The starting design was a 123-residue nanobody, modelled with its CDR3, CDR2 and part of its framework against a phosphopantetheine-binding protein from Armatimonas sp. All structures and binding effects described here were computed, and none was measured.

Target sequence: MIERTIQEIIVERLELPVSPEEIGVDAPLFWDASQGGLGLDSLSSLELLAGLSERFGLPMEDVETQDFRSIQTLADYLRRHGIED

Starting nanobody, numbered sequentially along the chain: QVQLQESGGGLVQAGSSLRLACAATGSTSAISSMGWYRQAPGKQRGMVAIIDNDGDTRYADSVKGRFTISRDNAKNTVYLQMNSLKPEDTATYYCHAFILRVTDEDPEFAQYWGQGTQVTVSS

Co-folded model of the target and the binder:
């Protein structure tokens, strides 16, 4: 599942103290943790994009705001670009 | 809108140093971070080094200890000091600017790319 792979990359790259399955696929990437979000900032966003690009072999140069809201929207972006489960 | 202009590329021998510069113009106050990416023939464009407005940095493992990113906020310019260059560092190097604006509703972000500068490292 693409979503699980994204969860794994997030835990690894952002060094979160949780297991991948504990990250909700609908959790807002940029919202603060007190609001149920992952609290990404500019560097962590670019680290995540780099990790996804390396793992899926996709440059991700055209990712837009609507693609970067949650794990689910990132997975939808990857599927539109030909990535399969 | 942000425009990026790279300079400083060239042909050098392995073990040499180069310094790349990227000047940003336009809506530069909105920039959240800048960085360098590179693409070798037949490869994807990949992150080399990024730096945010607070001076925090990230590097690709392949360049840690050899490359240093820095910025001059007064000139809206980011630099990549490349030491101990290897043939595998040969690539087109692209400047990158990232705008991230987090709001109550939705995040807004944009990516801007330079035209690229060639770095060639011969053995």
């Amino acid at each position: 599942m693409i979503e699980r792979t994204i969860q794994e990359i997030i835990v690894e790259r952002l060094e979160l103290p949780v297991s991948p399955e504990e990250i909700g696929v609908d959790a807002p990437l940029f919202w603060d943790a007190s609001q149920g979000g992952l609290g990404l900032d500019s560097l962590s966003s670019l680290e995540l994009l780099a990790g996804l690009s390396e793992r899926f072999g996709l440059p991700m140069e055209d990712v837009e705001t609507q693609d970067f809201r949650s794990i689910q929207t990132l997975a939808d972006y990857l599927r539109r670009h030909g990535i399969e489960d | 809108q942000v425009q990026l202009q790279e300079s400083g590329g060239g042909l050098v021998q392995a073990g040499s140093s180069l310094r790349l510069a990227c000047a940003a113009t336009g809506s530069t106050s909105a920039i959240s971070s800048m960085g360098w990416y590179r693409q070798a023939p037949g490869k994807q464009r990949g992150m080399v080094a990024i730096i945010d407005n607070d001076g925090d940095t990230r590097y690709a493992d392949s360049v840690k200890g050899r490359f240093t990113i820095s910025r001059d906020n007064a000139k809206n310019t980011v630099y990549l000091q490349m030491n101990s260059l290897k043939p595998e560092d040969t690539a087109t190097y692209y400047c990158h600017a990232f705008i991230l604006r987090v709001t109550d509703e939705d995040p807004e972000f944009a990516q801007y790319w330079g035209q690229g500068t060639q770095v060639t490292v011969s053995s």

The binder's Ile50, Arg58, His96 and Phe98 lay along a target helix carrying Ser42, Leu43, Ser45, Leu46 and Glu47. Further along CDR3, Leu100, Val102 and Pro107 met the target's loop residue Phe30, while Phe109 covered target Val63, Glu64, Thr65 and Phe68. Salt bridges joined binder Arg45, Arg58 and Asp106 to target Glu61, Glu47 and Arg69, respectively. This design was the first lead.

The first variant was E105H+P107M, in CDR3. Glu105 had grazed the target's Trp31, and Pro107 had rested on its Phe30 and Thr65. Our model suggested that the pair left recognition about the same, so the lead was kept. His105 found no steady partner. Met107 additionally reached target Arg69, but binder Asp106 lost its salt bridge there, perhaps offsetting the gain.

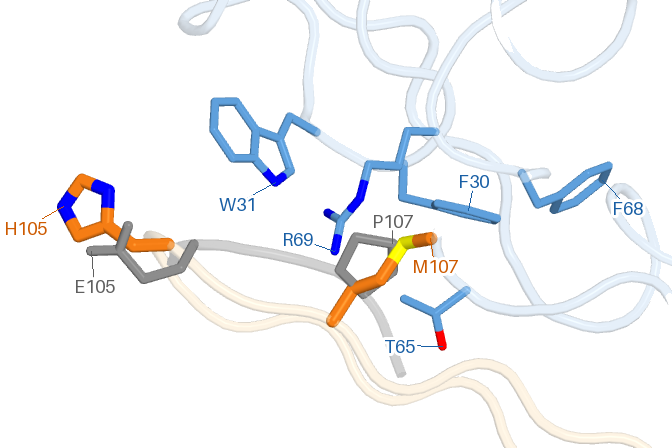
P107M and E105H near target Phe30, Trp31, Thr65 and Arg69, with old side chains gray, new ones orange and target residues blue. Only one of the repeated predictions is pictured each time, with dashes for its possible hydrogen bonds; some don't hold up in repeat predictions, and the text doesn't count them.

In S33A+P107F, Pro107 was replaced along with CDR1's Ser33, which had brushed target Ser42, Leu43 and Leu46. With these changes, predicted affinity rose, and the variant became the current lead. Ala33 stayed marginal, but Phe107 extended the proline's contacts to target Trp31, Phe68 and Arg69. Binder Ser32 and Thr103 gained hydrogen bonds to target Ser42 and Trp31. A ring among aromatic neighbours was the likeliest cause, although neither change was tested alone.

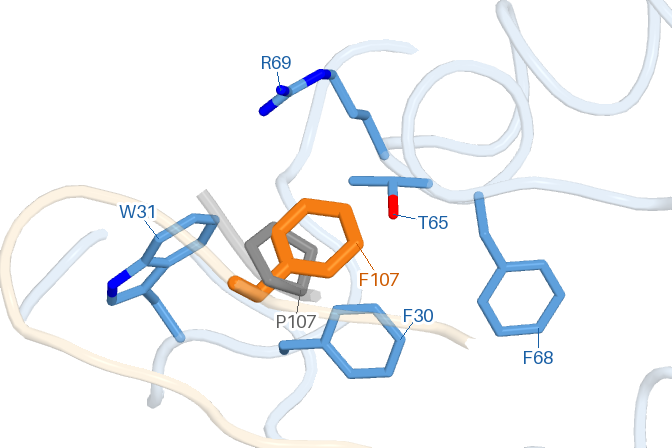
P107F among target Phe30, Trp31, Thr65, Phe68 and Arg69.

D52R+Q111F altered CDR2's Asp52, which lay against target Leu43, and CDR3's Gln111, which hydrogen-bonded to the backbone of target Met60 and Glu61. When these were applied, modelled binding weakened greatly. Arg52 formed a salt bridge with target Asp41 and Phe111 reached Leu49, but the old contacts disappeared. A phenyl ring cannot replace an amide's hydrogen bonds, which may explain part of the loss.

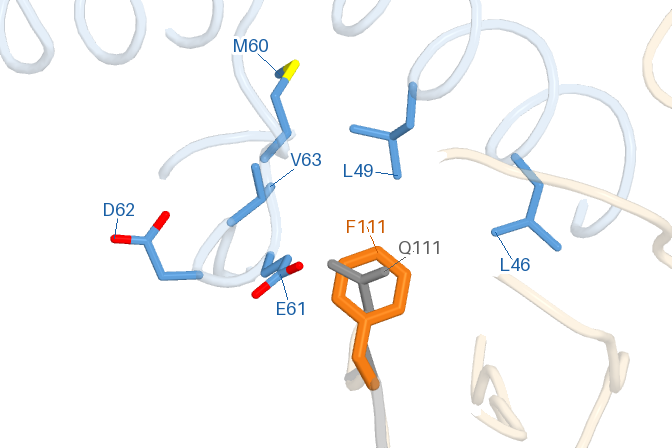
Q111F near target Leu46, Leu49 and Met60 through Val63.

Next came I51F+L100V+D106N+F109W. Ile51 had skimmed target Leu43, Leu100 had touched Phe30 and Asp41, Asp106 had paired with Arg69, and Phe109 had covered Leu49, Val63 through Thr65, and Phe68. The variant showed far poorer predicted binding. Phe51 had no steady contact, Val100 kept only Phe30, and Asn106 lost the salt bridge. Trp109 exchanged Leu49 for Phe30 and Ser45. Its bulk may have shifted the loop, but the blame could not be assigned.

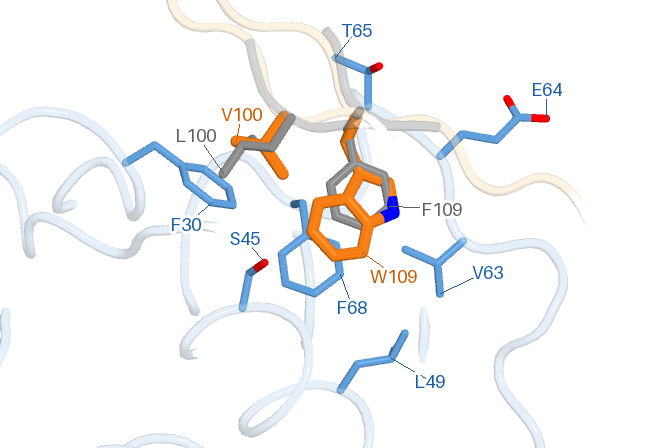
F109W and L100V beside target Phe30, Ser45, Leu49, Val63 through Thr65, and Phe68.

D52N removed the charge from the binder residue lying against target Leu43. What it produced was essentially unaltered predicted binding, and it was not adopted. Asn52 kept the contact, suggesting that the charge mattered little. Binder Ser32 lost its hydrogen bond at no apparent cost.

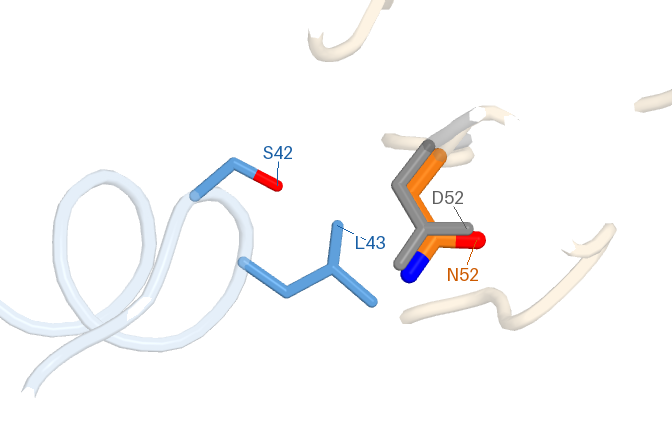
D52N beside target Ser42 and Leu43.

S32G+A33R+F98M+F109P combined CDR1 and CDR3 changes. Ser32 had hydrogen-bonded to target Ser42, with Ala33 loosely alongside. Phe98 had lain over target Ser42, Ser45 and Leu46, and Phe109 had made a backbone hydrogen bond to Thr65. Our model suggested that the set severely hindered recognition. No reliable binding arrangement emerged, so new contacts could not be read. Removing both rings and adding proline, which lacks a backbone NH, were plausible causes.

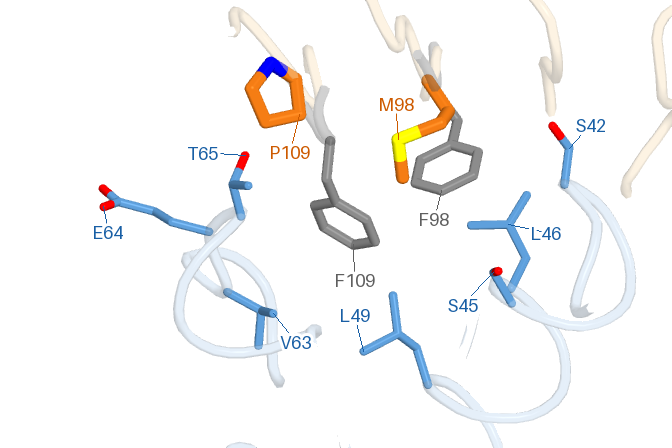
F109P and F98M laid onto the earlier design's pose, near target Ser42, Ser45, Leu46, Leu49 and Val63 through Thr65.

S32Q+D52G+R58K+E108D again replaced Ser32 and Asp52, the partners of target Ser42 and Leu43. It also changed Arg58, which touched Leu43 and paired with Glu47, and Glu108, which grazed Thr65. With this set, computed affinity fell. Asp108 gained a hydrogen bond to Thr65, but Gln32 and Gly52 made only faint contact. Lys58 still touched Glu47 but lost both the salt bridge and Leu43, suggesting that positive charge alone did not replace arginine.

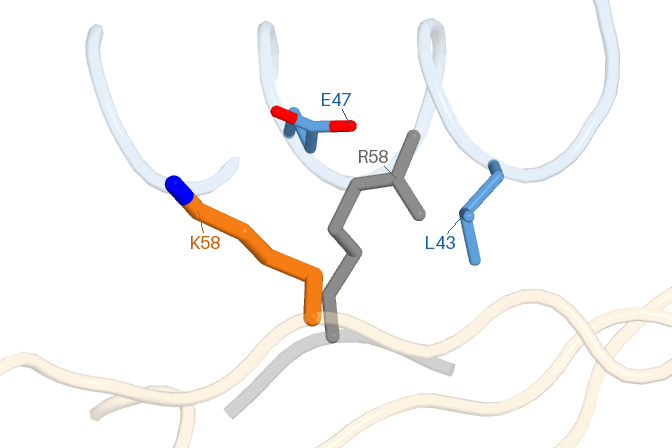
R58K beside target Leu43 and Glu47.

L100Q+E105D changed Leu100, against target Phe30 and Asp41, and Glu105, at the edge of Trp31. When the pair was applied, modelled binding persisted about unchanged, and the lead stood. Gln100 kept Phe30 and hydrogen-bonded to target Ser45 and the Leu40 backbone, so this site could apparently accept a polar group. Asp105 had no steady contact, and binder Asp106 lost its salt bridge.

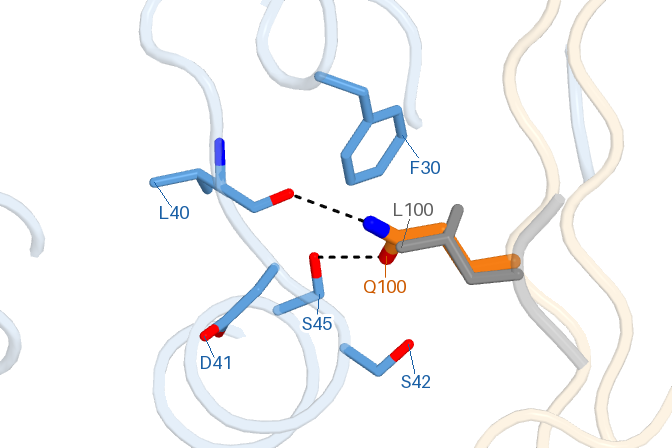
L100Q among target Phe30, Leu40, Asp41, Ser42 and Ser45.

R58Y+F98M+F107Q+Q111F altered Arg58 and Phe98 along the target helix, Phe107 in the target's aromatic cluster, and Gln111 at the backbone of target Met60 and Glu61. The variant showed much poorer predicted binding. Tyr58 hydrogen-bonded to target Arg13 but lost the salt bridge, and Met98 lost Ser45. Gln107 bonded to the backbone of Phe30 and Arg69 while giving up most of the ring's packing. Phe111 traded its hydrogen bonds for Leu46 and Leu49. The new contacts apparently could not repay the losses.

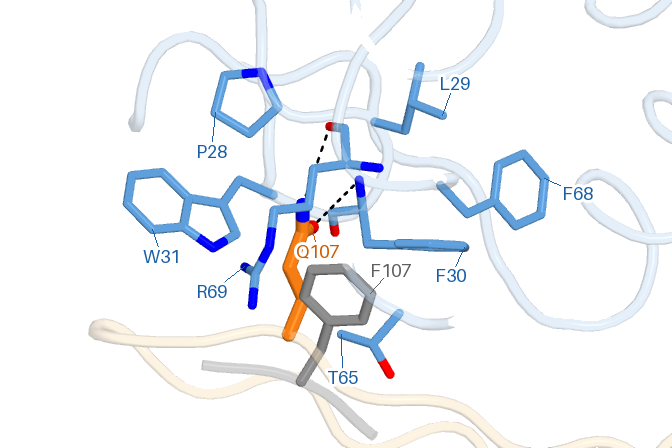
F107Q near target Pro28 through Trp31, Thr65, Phe68 and Arg69.

L100Y replaced only the leucine touching target Phe30 and Asp41. What it produced was tighter predicted binding, and it became the current lead. Tyr100 left Phe30 to nestle against target Leu40, Asp41, Ser42, Ser45 and Phe68, hydrogen-bonding to Ser45 and the Leu40 backbone. Glutamine had made those bonds without a net gain, so the ring's broader packing probably mattered.

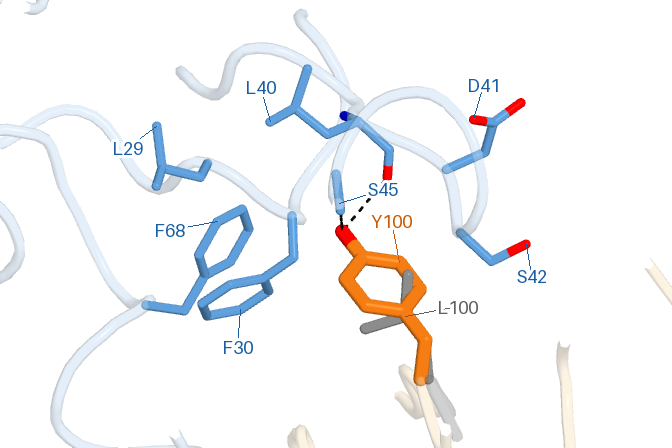
L100Y among target Leu29, Phe30, Leu40 through Ser42, Ser45 and Phe68.

T57A+Y100L removed that tyrosine from its site around target Ser45 and shortened CDR2's Thr57, which had skimmed Leu43. Our model suggested that the pair hindered recognition. Ala57 had no steady contact, and Leu100 returned to Phe30 and Asp41 without the tyrosine's hydrogen bonds. Reversing the previous gain was the simplest explanation.

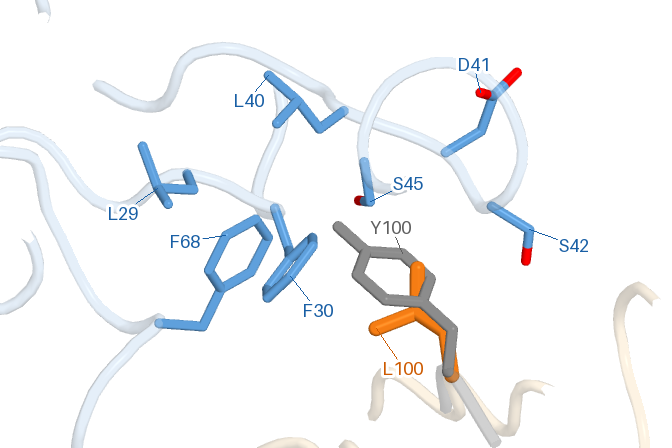
Y100L among target Leu29, Phe30, Leu40 through Ser42, Ser45 and Phe68.

Y100V+F109E changed Tyr100 again, along with Phe109, which covered target Leu49, Val63, Glu64 and Phe68 and bonded to Thr65. With these changes, predicted affinity fell. Val100 reached only target Phe30 and Ser42. Glu109 still bonded to Thr65 but lost Leu49 and Val63. A carboxylate probably suited this largely hydrophobic patch poorly, especially beside Glu64, though the smaller valine may also have contributed.

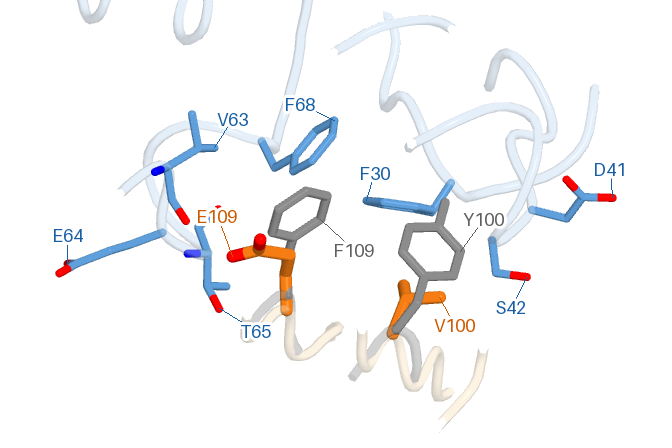
F109E and Y100V near target Phe30, Asp41, Ser42, Val63 through Thr65, and Phe68.

E108D shortened a CDR3 side chain that only brushed target Thr65. When it was applied, computed binding held roughly steady, and the lead was retained. Asp108 remained just as peripheral, which probably explained the tolerance.

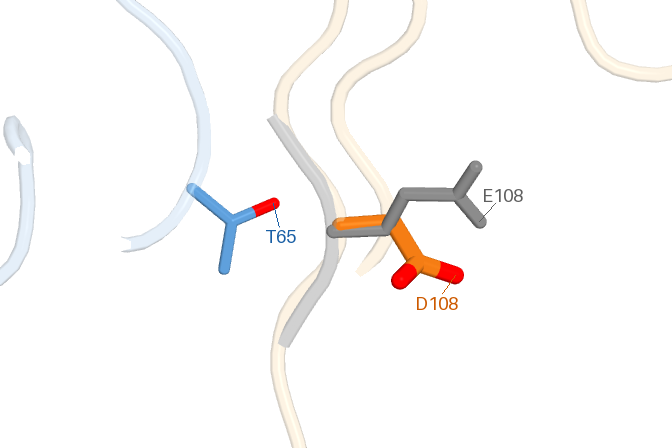
E108D beside target Thr65.

F98P removed the binder ring lying over target Ser42, Ser45 and Leu46. The variant showed far poorer predicted binding. Pro98 kept only Leu46, while binder His96 lost Leu46 and Tyr100 lost packing against Leu40 and Ser45. Phe98 thus seemed to support its neighbours as well as cover the helix, although proline may also have distorted the backbone.

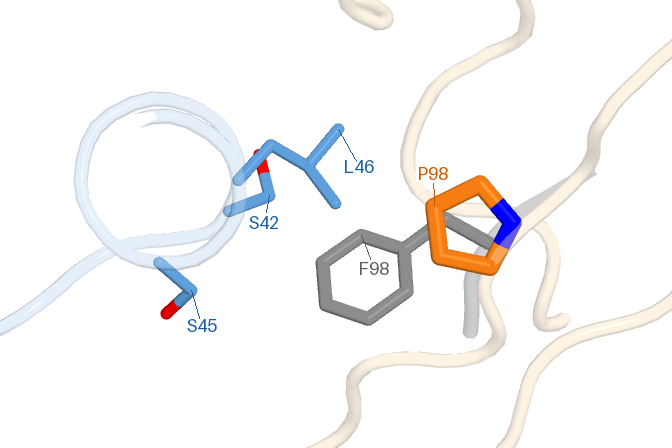
F98P against target Ser42, Ser45 and Leu46.

D52N+T57A+Y100L+F109I changed Asp52 and Thr57 near target Leu43, Tyr100 at Ser45, and Phe109 on the patch around Val63 and Phe68. What the set produced was tighter predicted binding, and all four changes entered the current lead. Asn52 kept Leu43, Ala57 had no steady contact, and Leu100 met Phe30, Asp41 and Ser42. Ile109 lost Leu49 but retained Val63, Glu64, Phe68 and a backbone hydrogen bond to Thr65. Binder Thr103 and Phe107 regained target Trp31.

T57A+Y100L had been unfavourable and D52N neutral in an earlier lead, so the comparison pointed toward Ile109. Its compact side chain may have let the loop settle better, but it was never isolated, and the contacts did not fully explain the gain.

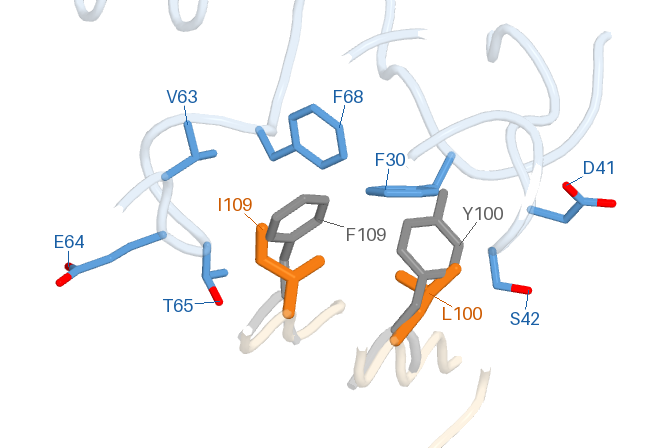
F109I and Y100L near target Phe30, Asp41, Ser42, Val63 through Thr65, and Phe68.

F98L+E105D+E108D+Q111I replaced Phe98 on the target helix and Gln111 at the backbone of target Met60 and Glu61, plus the glutamates grazing Trp31 and Thr65. Our model suggested that the set hindered recognition. Both aspartates stayed peripheral. Leu98 lost target Ser45, Ile111 only brushed Leu49 and Val63, and binder Ile109 slipped off Val63 and Glu64. Because the aspartates had appeared in neutral variants, the changes at 98 and 111 were the likelier causes.

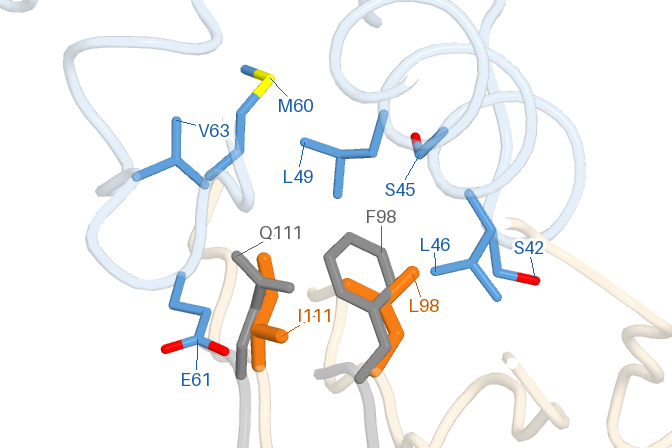
F98L and Q111I near target Ser42, Ser45, Leu46, Leu49, Met60, Glu61 and Val63.

H96F+Q111Y changed His96, now only lightly touching target Leu46, and the backbone-bonding Gln111. With this pair, modelled affinity fell. Phe96 sat against Leu46, but Tyr111 bonded to the backbone of target Val63 instead of Met60 and Glu61, and binder Trp113 lost Glu61. The grip on this target loop may have depended on glutamine's particular reach.

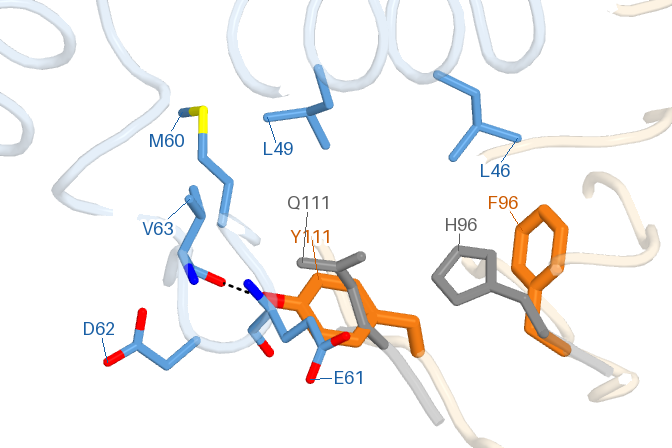
Q111Y and H96F near target Leu46, Leu49 and Met60 through Val63.

D106Y replaced an aspartate that in the current lead merely grazed target Trp31. When it was applied, predicted binding remained about the same, and it was not adopted. Tyr106 also only grazed Trp31, suggesting that a ring added little unless placed where it could pack.

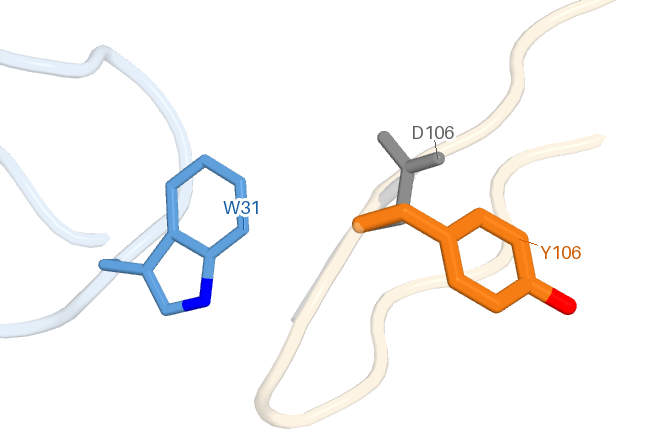
D106Y beside target Trp31.

The best design overall carried S33A+D52N+T57A+P107F+F109I, with position 100 back at leucine. It was predicted to bind far better than the start, with a confidently modelled interface.

Final sequence: QVQLQESGGGLVQAGSSLRLACAATGSTSAISAMGWYRQAPGKQRGMVAIINNDGDARYADSVKGRFTISRDNAKNTVYLQMNSLKPEDTATYYCHAFILRVTDEDFEIAQYWGQGTQVTVSS

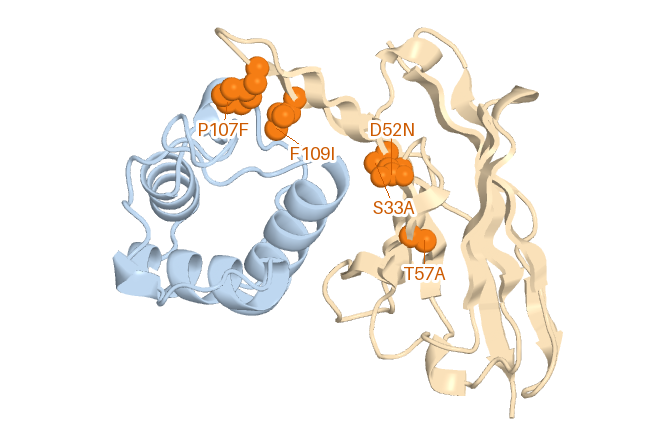
The final complex, with the target pale blue, the binder pale orange and side chains differing from the start shown as orange spheres.

Taken together, the predictions favoured a binder whose CDR3 carried most of the interface. They favoured phenylalanine at 98 over the target's Ser42, Ser45 and Leu46, and another at 107 among its Phe30, Trp31 and Phe68. Position 109 did best with a moderately sized hydrophobic side chain, isoleucine or phenylalanine, against target Val63 and Phe68. Position 100 depended on context: tyrosine beat leucine alongside Phe109, but the best design paired leucine with Ile109, and tyrosine was never tried with that partner.

Around this core, the predictions favoured keeping binder Gln111 for the target's backbone at Met60 and Glu61, Arg58 for its Glu47, and aspartate or asparagine at 52 beside its Leu43. Binder positions 105, 106 and 108 appeared tolerant but offered no gain. The models argued most directly against proline at 98. On evidence from combined changes only, they also disfavoured methionine or leucine there, valine at 100, glutamine at 107, tryptophan, proline or glutamate at 109, and hydrophobic or aromatic replacements at 111.